# Fitting a nanobody to a Rhodococcus helix bundle

The target is a three-helix bundle dimerization domain-containing protein from Rhodococcus sp. B50, possibly just one domain of it.

Target sequence: MSDIYTDHEAHGLERAVASLVQQFPQLPETVVRQAVAEAVRAYQGRPIREFIPLFVERRARRALAADSH

Its site is mostly helical, with a hydrophobic patch (I48, F51, L54, F55) beside a run of arginines (R58, R59, R61, R62). The binder is a nanobody, and both chains are numbered sequentially rather than by an antibody scheme.

Starting binder: QVQLVESGGGLVQAGGSLKVSCAASGRTSGIQAVAWFRQAPGKEREFVSGIFWDGRTFYADSVKGRFTISRDNTKNTVSLQMDSLKPEDTAVYYCAAHVYDADIGRPDDDFDYWGQGTQVTVSS

Structure prediction before any mutation:
């Protein structure tokens, strides 16, 4: 997920994971990270990368909320 | 939910300056980013500048060094200071907001709320 040329995107994605772990304390962090990784694939190729961590967090949150039933 | 209203547009001579503002109202606590876009007649809407809830800013290459995005003392108003204006900056300027928990049937990466726009005209 990370490399040196995308440090700001990588940090944003780690913040998204941390936020989601707090929102879903019943879920293992690995499950949260899987949802984030799936969401990242949905936004490959998007031109404005600075917003990607926000879009990813929302998409992953919706997926995690749906699975918790 | 969130309403966005732009203001501050107008007519200015090339080389001049103008400040446009985006006022947010409603359930604004979920706003995570605000961005400015612009659209000139016959052209596609293009990104201009954005600001995150944590204060980080970014700019399209065409406006770097000339435009400055800022948030006032509250998170409810975002402004774009436009200096060294050129005729090619002429456009309708729109603000848009991304919110944490928007669920309005749009699962994609687009911004959730948009203002009606404010006209900026730069005469040569």
């Amino acid at each position: 997920m990370s490399d040196i040329y995308t440090d700001h995107e990588a940090h944003g994605l780690e913040r998204a994971v941390a936020s989601l772990v707090q929102q879903f304390p019943q879920l293992p962090e690995t499950v949260v990270r899987q949802a984030v990784a799936e969401a990242v694939r949905a936004y490959q190729g998007r031109p404005i990368r600075e917003f990607i961590p926000l879009f990813v967090e929302r998409r992953a949150r919706r997926a995690l909320a749906a699975d918790s039933h | 939910q969130v309403q966005l209203v732009e203001s501050g547009g107008g007519l200015v001579q090339a080389g001049g300056s103008l400040k446009v503002s985006c006022a947010a109202s409603g359930r604004t606590s979920g706003i995570q980013a605000v961005a400015w876009f612009r659209q000139a007649p016959g052209k596609e809407r293009e990104f201009v500048s954005g600001i995150f809830w944590d204060g980080r800013t970014f700019y399209a290459d065409s406006v770097k060094g000339r435009f400055t995005i800022s948030r006032d003392n509250t998170k409810n108003t975002v402004s774009l200071q436009m200096d060294s204006l050129k005729p090619e900056d002429t456009a309708v300027y729109y603000c848009a907001a991304h919110v944490y928990d928007a669920d309005i049937g749009r699962p994609d990466d687009d911004f959730d709320y948009w203002g009606q726009g404010t006209q900026v005209t730069v005469s040569s």

Every structure and binding effect here is inferred by computation, not observed. Each mutant is built on, and compared with, the best design so far: the incumbent.

## The hydrophobic patch and CDR3

The short version for F52Y, Y100F and F111L: binding is predicted to worsen. In the incumbent, binder F52 and F111 both rest on target F51, while Y100 hydrogen-bonds to target Q23. The mutant has no reliable pose, but losing Y100's hydroxyl or F111's ring could matter.

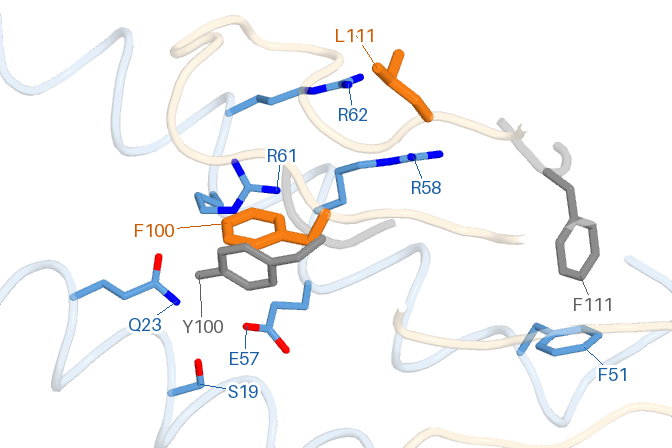
Y100F and F111L overlaid on the earlier pose near Q23, F51 and R61, with old side chains gray, new ones orange and target residues blue. These views use one predicted model apiece and draw its polar contacts as dashes; a bond that most other predictions lack is treated as absent in the text.

Judged against the incumbent, the D101L and D109Y mutant has a looser predicted hold. Binder D101 only grazes target R61, and D109 has no steady partner. With the new pose uncertain, contacts explain little, though shedding acids beside so many arginines may be unhelpful.

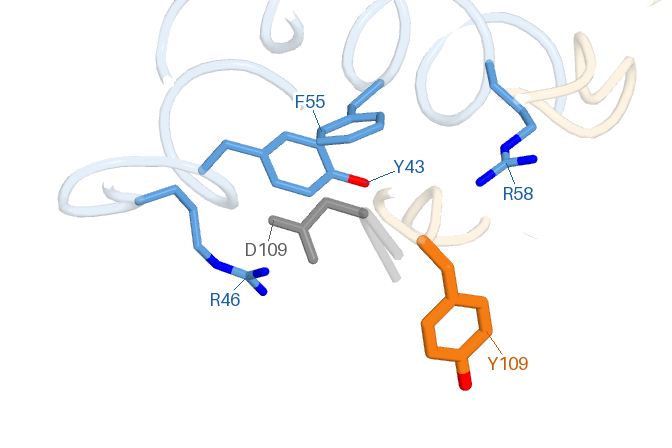
D109Y overlaid on the earlier pose near target Y43, R46, F55 and R58.

What Q32V, V99A and D109W do to predicted binding is leave it about as it is. Binder Q32 lies against target L54, and V99 bonds to target R58 through backbone, which alanine could also do. No dependable pose emerges, and the starting design stays.

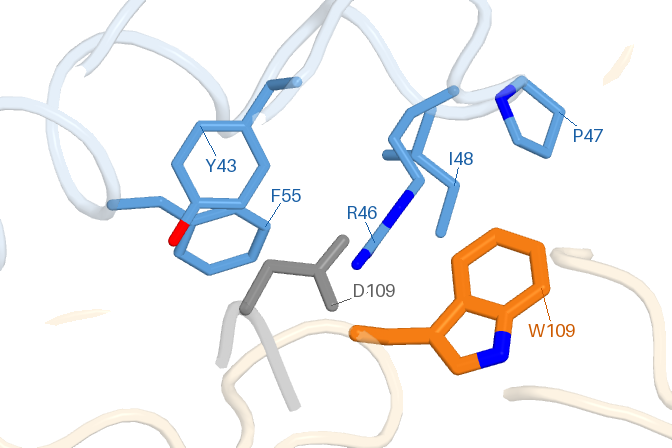
D109W with target Y43, R46, I48 and F55.

## CDR3 along the arginines

Here's my read on Y100K and A102S: a predicted gain in affinity. The old hydrogen bonds to target Q23, R61 and R62 give way to glancing contacts, and binder A33 leaves target F51. Further along CDR3, however, P107 and D110 gain backbone hydrogen bonds to target R58, and D108 settles against R62. The benefit may come from the loop reseating. This pair becomes the incumbent.

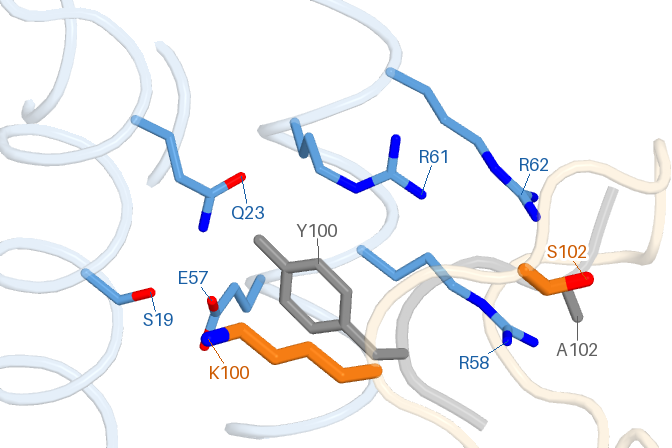
Y100K and A102S with target Q23, E57, R58, R61 and R62.

For D101F, R106M and F111I, the short version is much worse predicted binding. Binder D101 now has a salt bridge to target R61, R106 a backbone bond to R62, and F111 its contact with F51. The mutant cannot be placed reliably, but phenylalanine certainly cannot make that salt bridge.

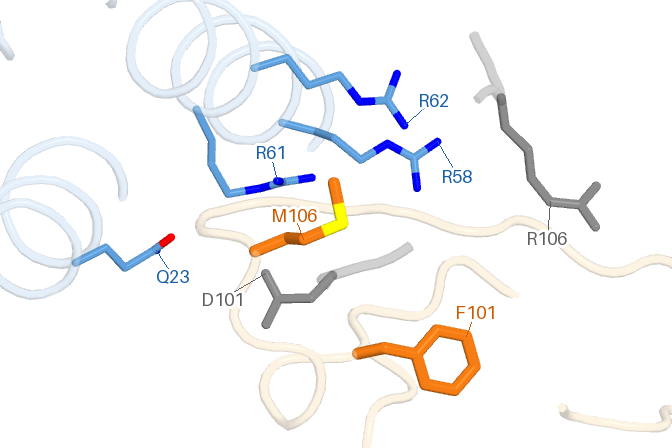
R106M and D101F overlaid on the earlier pose near target R58, R61 and R62.

Next to the incumbent, S102R has a looser modelled grip. The serine brushes target R58 and R62, whereas the arginine puts positive charge close to R62, so repulsion is a plausible cause. Binder A33 regains target F51, while D109 leaves F55 and switches its salt bridge from R46 to R59.

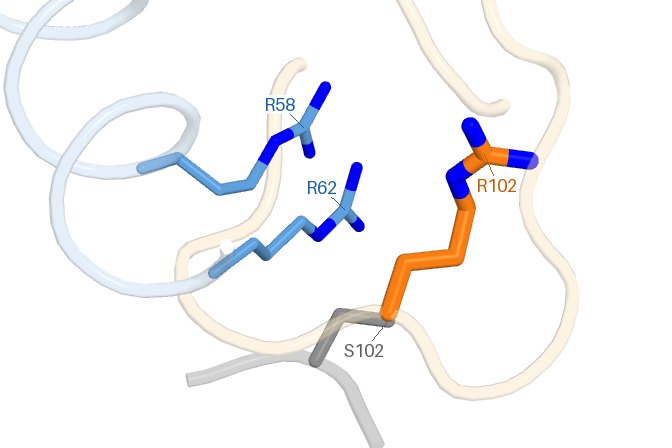
S102R with target R58 and R62.

F52A, D109E and D112N weaken predicted binding sharply. In the incumbent, binder F52 covers target E50, F51 and L54, while D109 and D112 pair with R46 and R58. The pose is unresolved. Alanine offers far less surface and asparagine has no charge, but the effects cannot be separated.

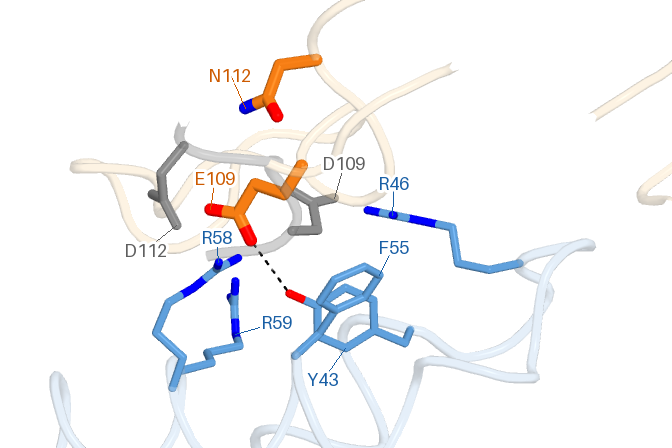
D109E and D112N with target Y43, R46, F55, R58 and R59.

## CDR2 and the middle of CDR3

My read on F58V, I104H and D112Q is an expected gain in affinity. At binder position 58, valine keeps the contact with target E50 but gives up F51. Q112 packs against target R58 in place of a salt bridge. H104, replacing an isoleucine that skimmed R62, makes a backbone bond to R58.

Binder S102 and G105 also gain backbone bonds, to target R61 and R62, while V99 and R106 lose theirs. A better-seated loop may outweigh the lost charge pair. All three mutations carry forward.

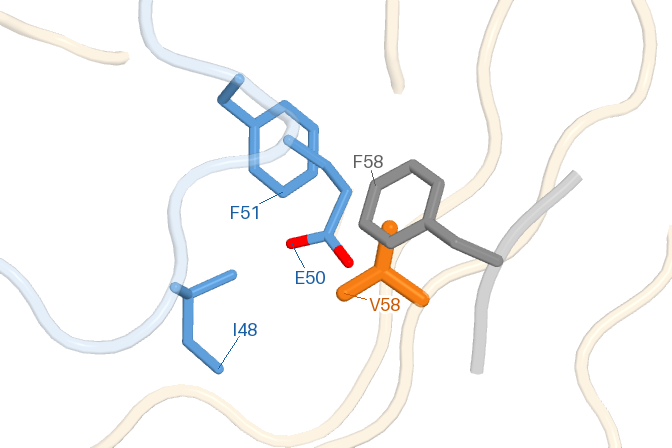
F58V with target I48, E50 and F51.

The short version for P107Y: far worse computed binding. The binder's proline nestles against target R62 and bonds to R58 through backbone. No trustworthy pose is found for tyrosine, whose ring may be too bulky here.

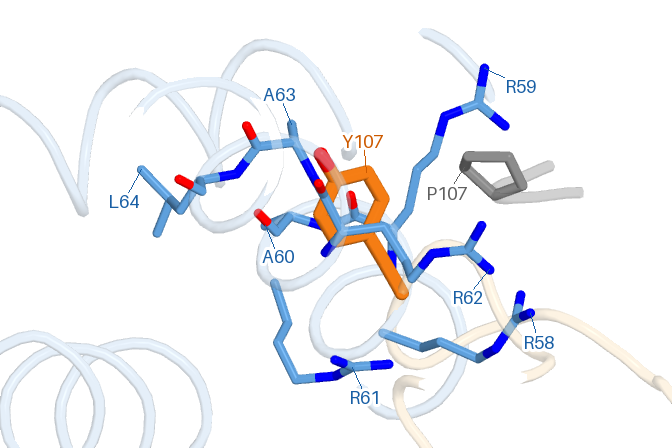
P107Y overlaid on the earlier pose near target R58, R59, R61 and R62.

Compared with the incumbent, D109E's predicted hold is neither firmer nor looser. Either acid makes a backbone bond to target R58, which probably explains why the extra length matters little. Binder D110 picks up target Y43, but the incumbent keeps D109.

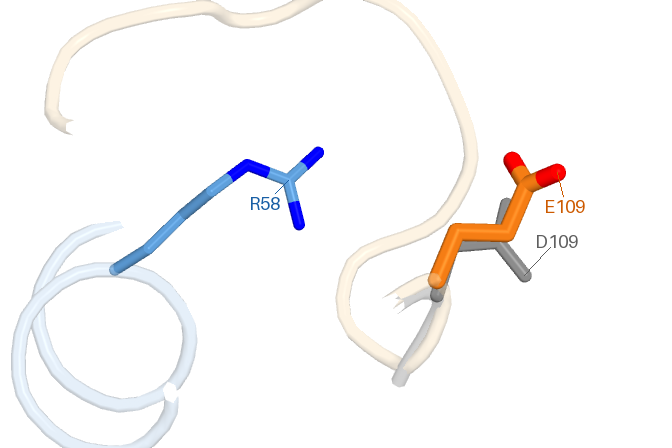
D109E with target R58.

What K100L and P107A do to modelled binding is weaken it greatly. Binder K100 lightly touches target S19 and E57, and P107 leans on R62. The mutant's placement is uncertain, so lost charge near E57 and lost proline packing both remain possible causes.

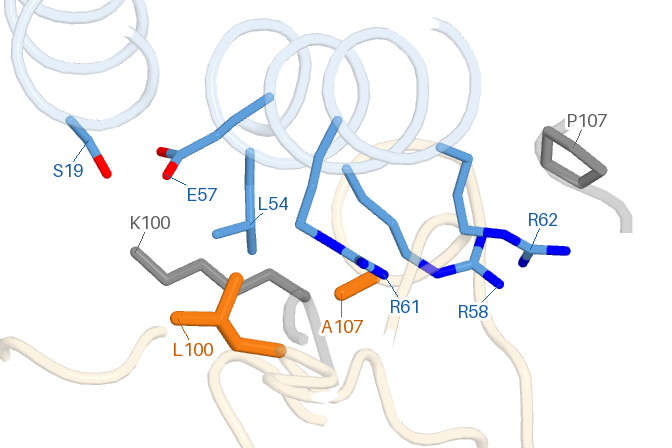
P107A and K100L overlaid on the earlier pose near target S19, E57, R58 and R62.

I read Y59F, S102V and G105N as a large predicted loss in affinity. Binder Y59 has no lasting target contact, but S102 and G105 make backbone bonds along target R58, R61 and R62. There is no firm pose, though larger side chains could distort this stretch of loop.

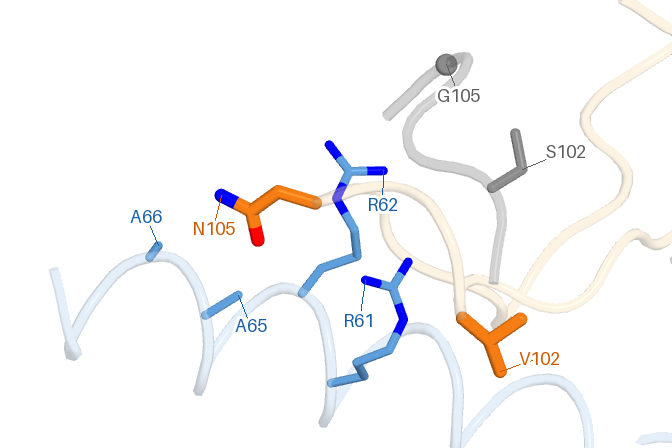
S102V and G105N overlaid on the earlier pose near target R61, R62 and A65.

In short, Q32E, D101K and P107L are expected to bind much worse. In the incumbent, binder Q32 contacts target L54, D101 grazes R61 and P107 meets R58 and R62. Without a convincing pose, the suspects are positive charge beside R61 and added bulk at 107.

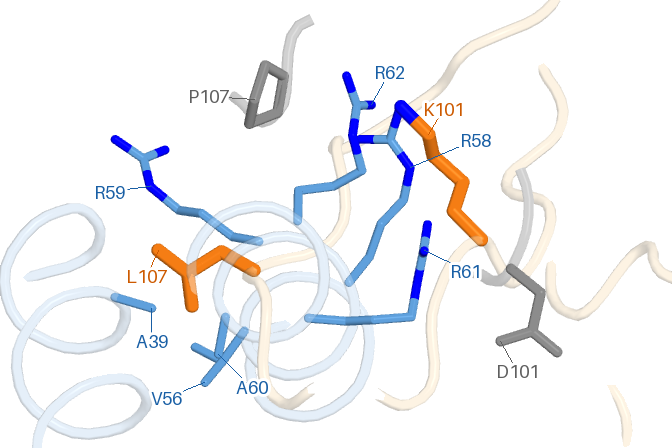
P107L and D101K overlaid on the earlier pose near target R58, R59, R61 and R62.

## Around F51, L54 and F55

Judged against the incumbent, Q32E, F52L and P107S give a firmer predicted hold. Binder E32 still lies on target L54, and L52 keeps E50 and F51, so that spot appears not to need a ring. S107 only brushes the arginines that proline engaged, and binder R56 comes near the like-charged target R15. These contacts don't explain the gain, but the trio becomes the incumbent.

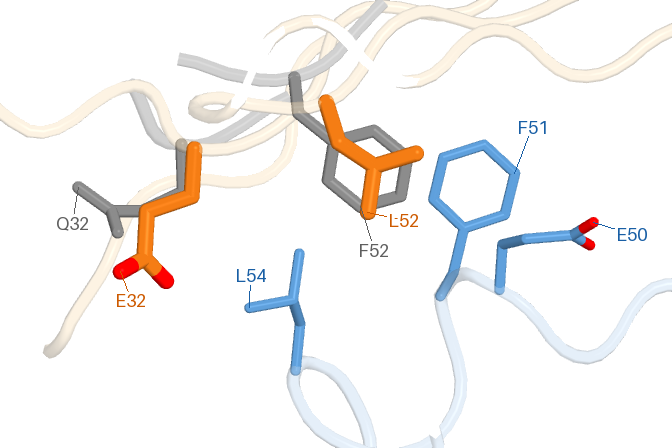
F52L and Q32E with target E50, F51 and L54.

H98D, S107P and F111Y weaken computed binding severely. Binder H98 sits on target L54, F55 and R58, F111 on F51 and F55, and S107 lightly against the arginines. The new pose is unclear, but a charge and a hydroxyl may suit the hydrophobic patch poorly.

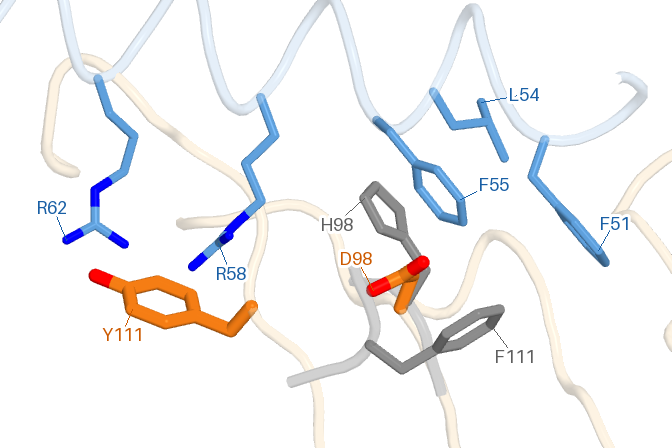
H98D and F111Y overlaid on the earlier pose near target F51, L54, F55 and R58.

Here's my read on H98F: a gain in predicted affinity. Phenylalanine touches the same target residues as histidine, L54, F55 and R58, and its larger, nonpolar ring probably matches them better. Elsewhere, binder V58 loses contact with target I48, and D101 stops packing on R61 but escapes the like-charged E57. The incumbent takes on F98.

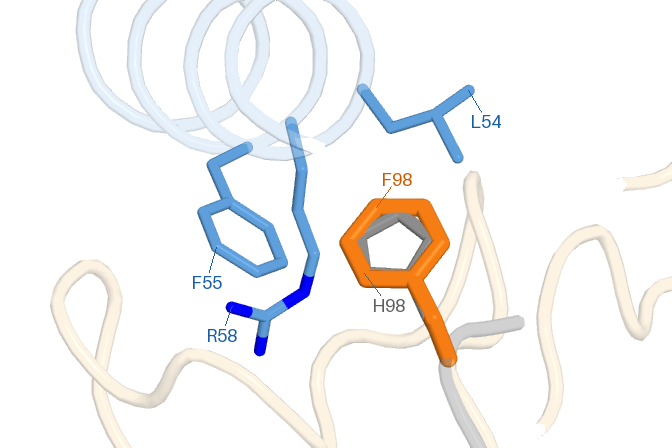
H98F with target L54, F55 and R58.

The short version for F98S, G105N and F111L: much worse predicted binding. This removes the binder rings that share target F55, along with the glycine bonded to R62. No settled pose results, and a less well covered patch is a plausible reason.

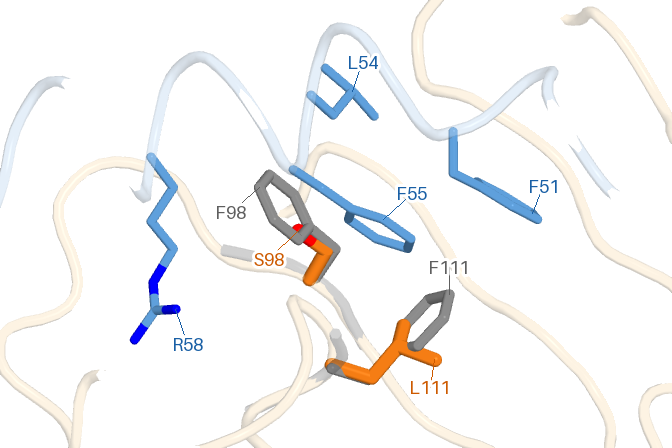
F98S and F111L overlaid on the earlier pose near target F51, L54, F55 and R58.

## What the target wants

The best design overall carries Q32E, F52L, F58V, H98F, Y100K, A102S, I104H, P107S and D112Q. It is predicted to bind far better than the start, with a confidently modelled interface.

Final binder: QVQLVESGGGLVQAGGSLKVSCAASGRTSGIEAVAWFRQAPGKEREFVSGILWDGRTVYADSVKGRFTISRDNTKNTVSLQMDSLKPEDTAVYYCAAFVKDSDHGRSDDDFQYWGQGTQVTVSS

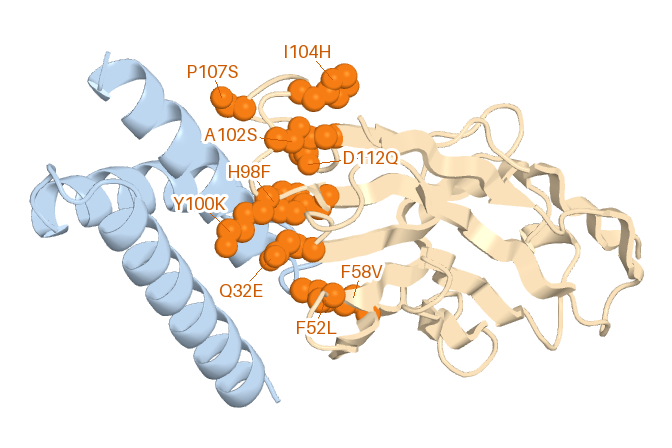
The final complex, with the target pale blue, the binder pale orange and side chains that differ from the start as orange spheres.

The predictions favor nonpolar cover for target I48, F51, L54 and F55, supplied by binder A33, F47, L52, F98 and F111. Phenylalanine at 98 is the only gain traced to a single mutation. Every mutant replacing F111 fares worse, although each carries other changes too.

Along the arginines, they favor a CDR3 that offers backbone hydrogen bonds, from binder positions 102, 104, 105, 106 and 109 to target R58, R61 and R62, with small residues at 102, 105 and 107. Complementary charges complete the modelled interface: binder D101 and D103 pair with target R61, D110 with R46, and K100 with E57.

The clearest things to avoid are arginine at 102 and tyrosine at 107, each of which lowers predicted binding on its own. With less certainty, the predictions also disfavor small polar residues at 98 and giving up the acid at 101.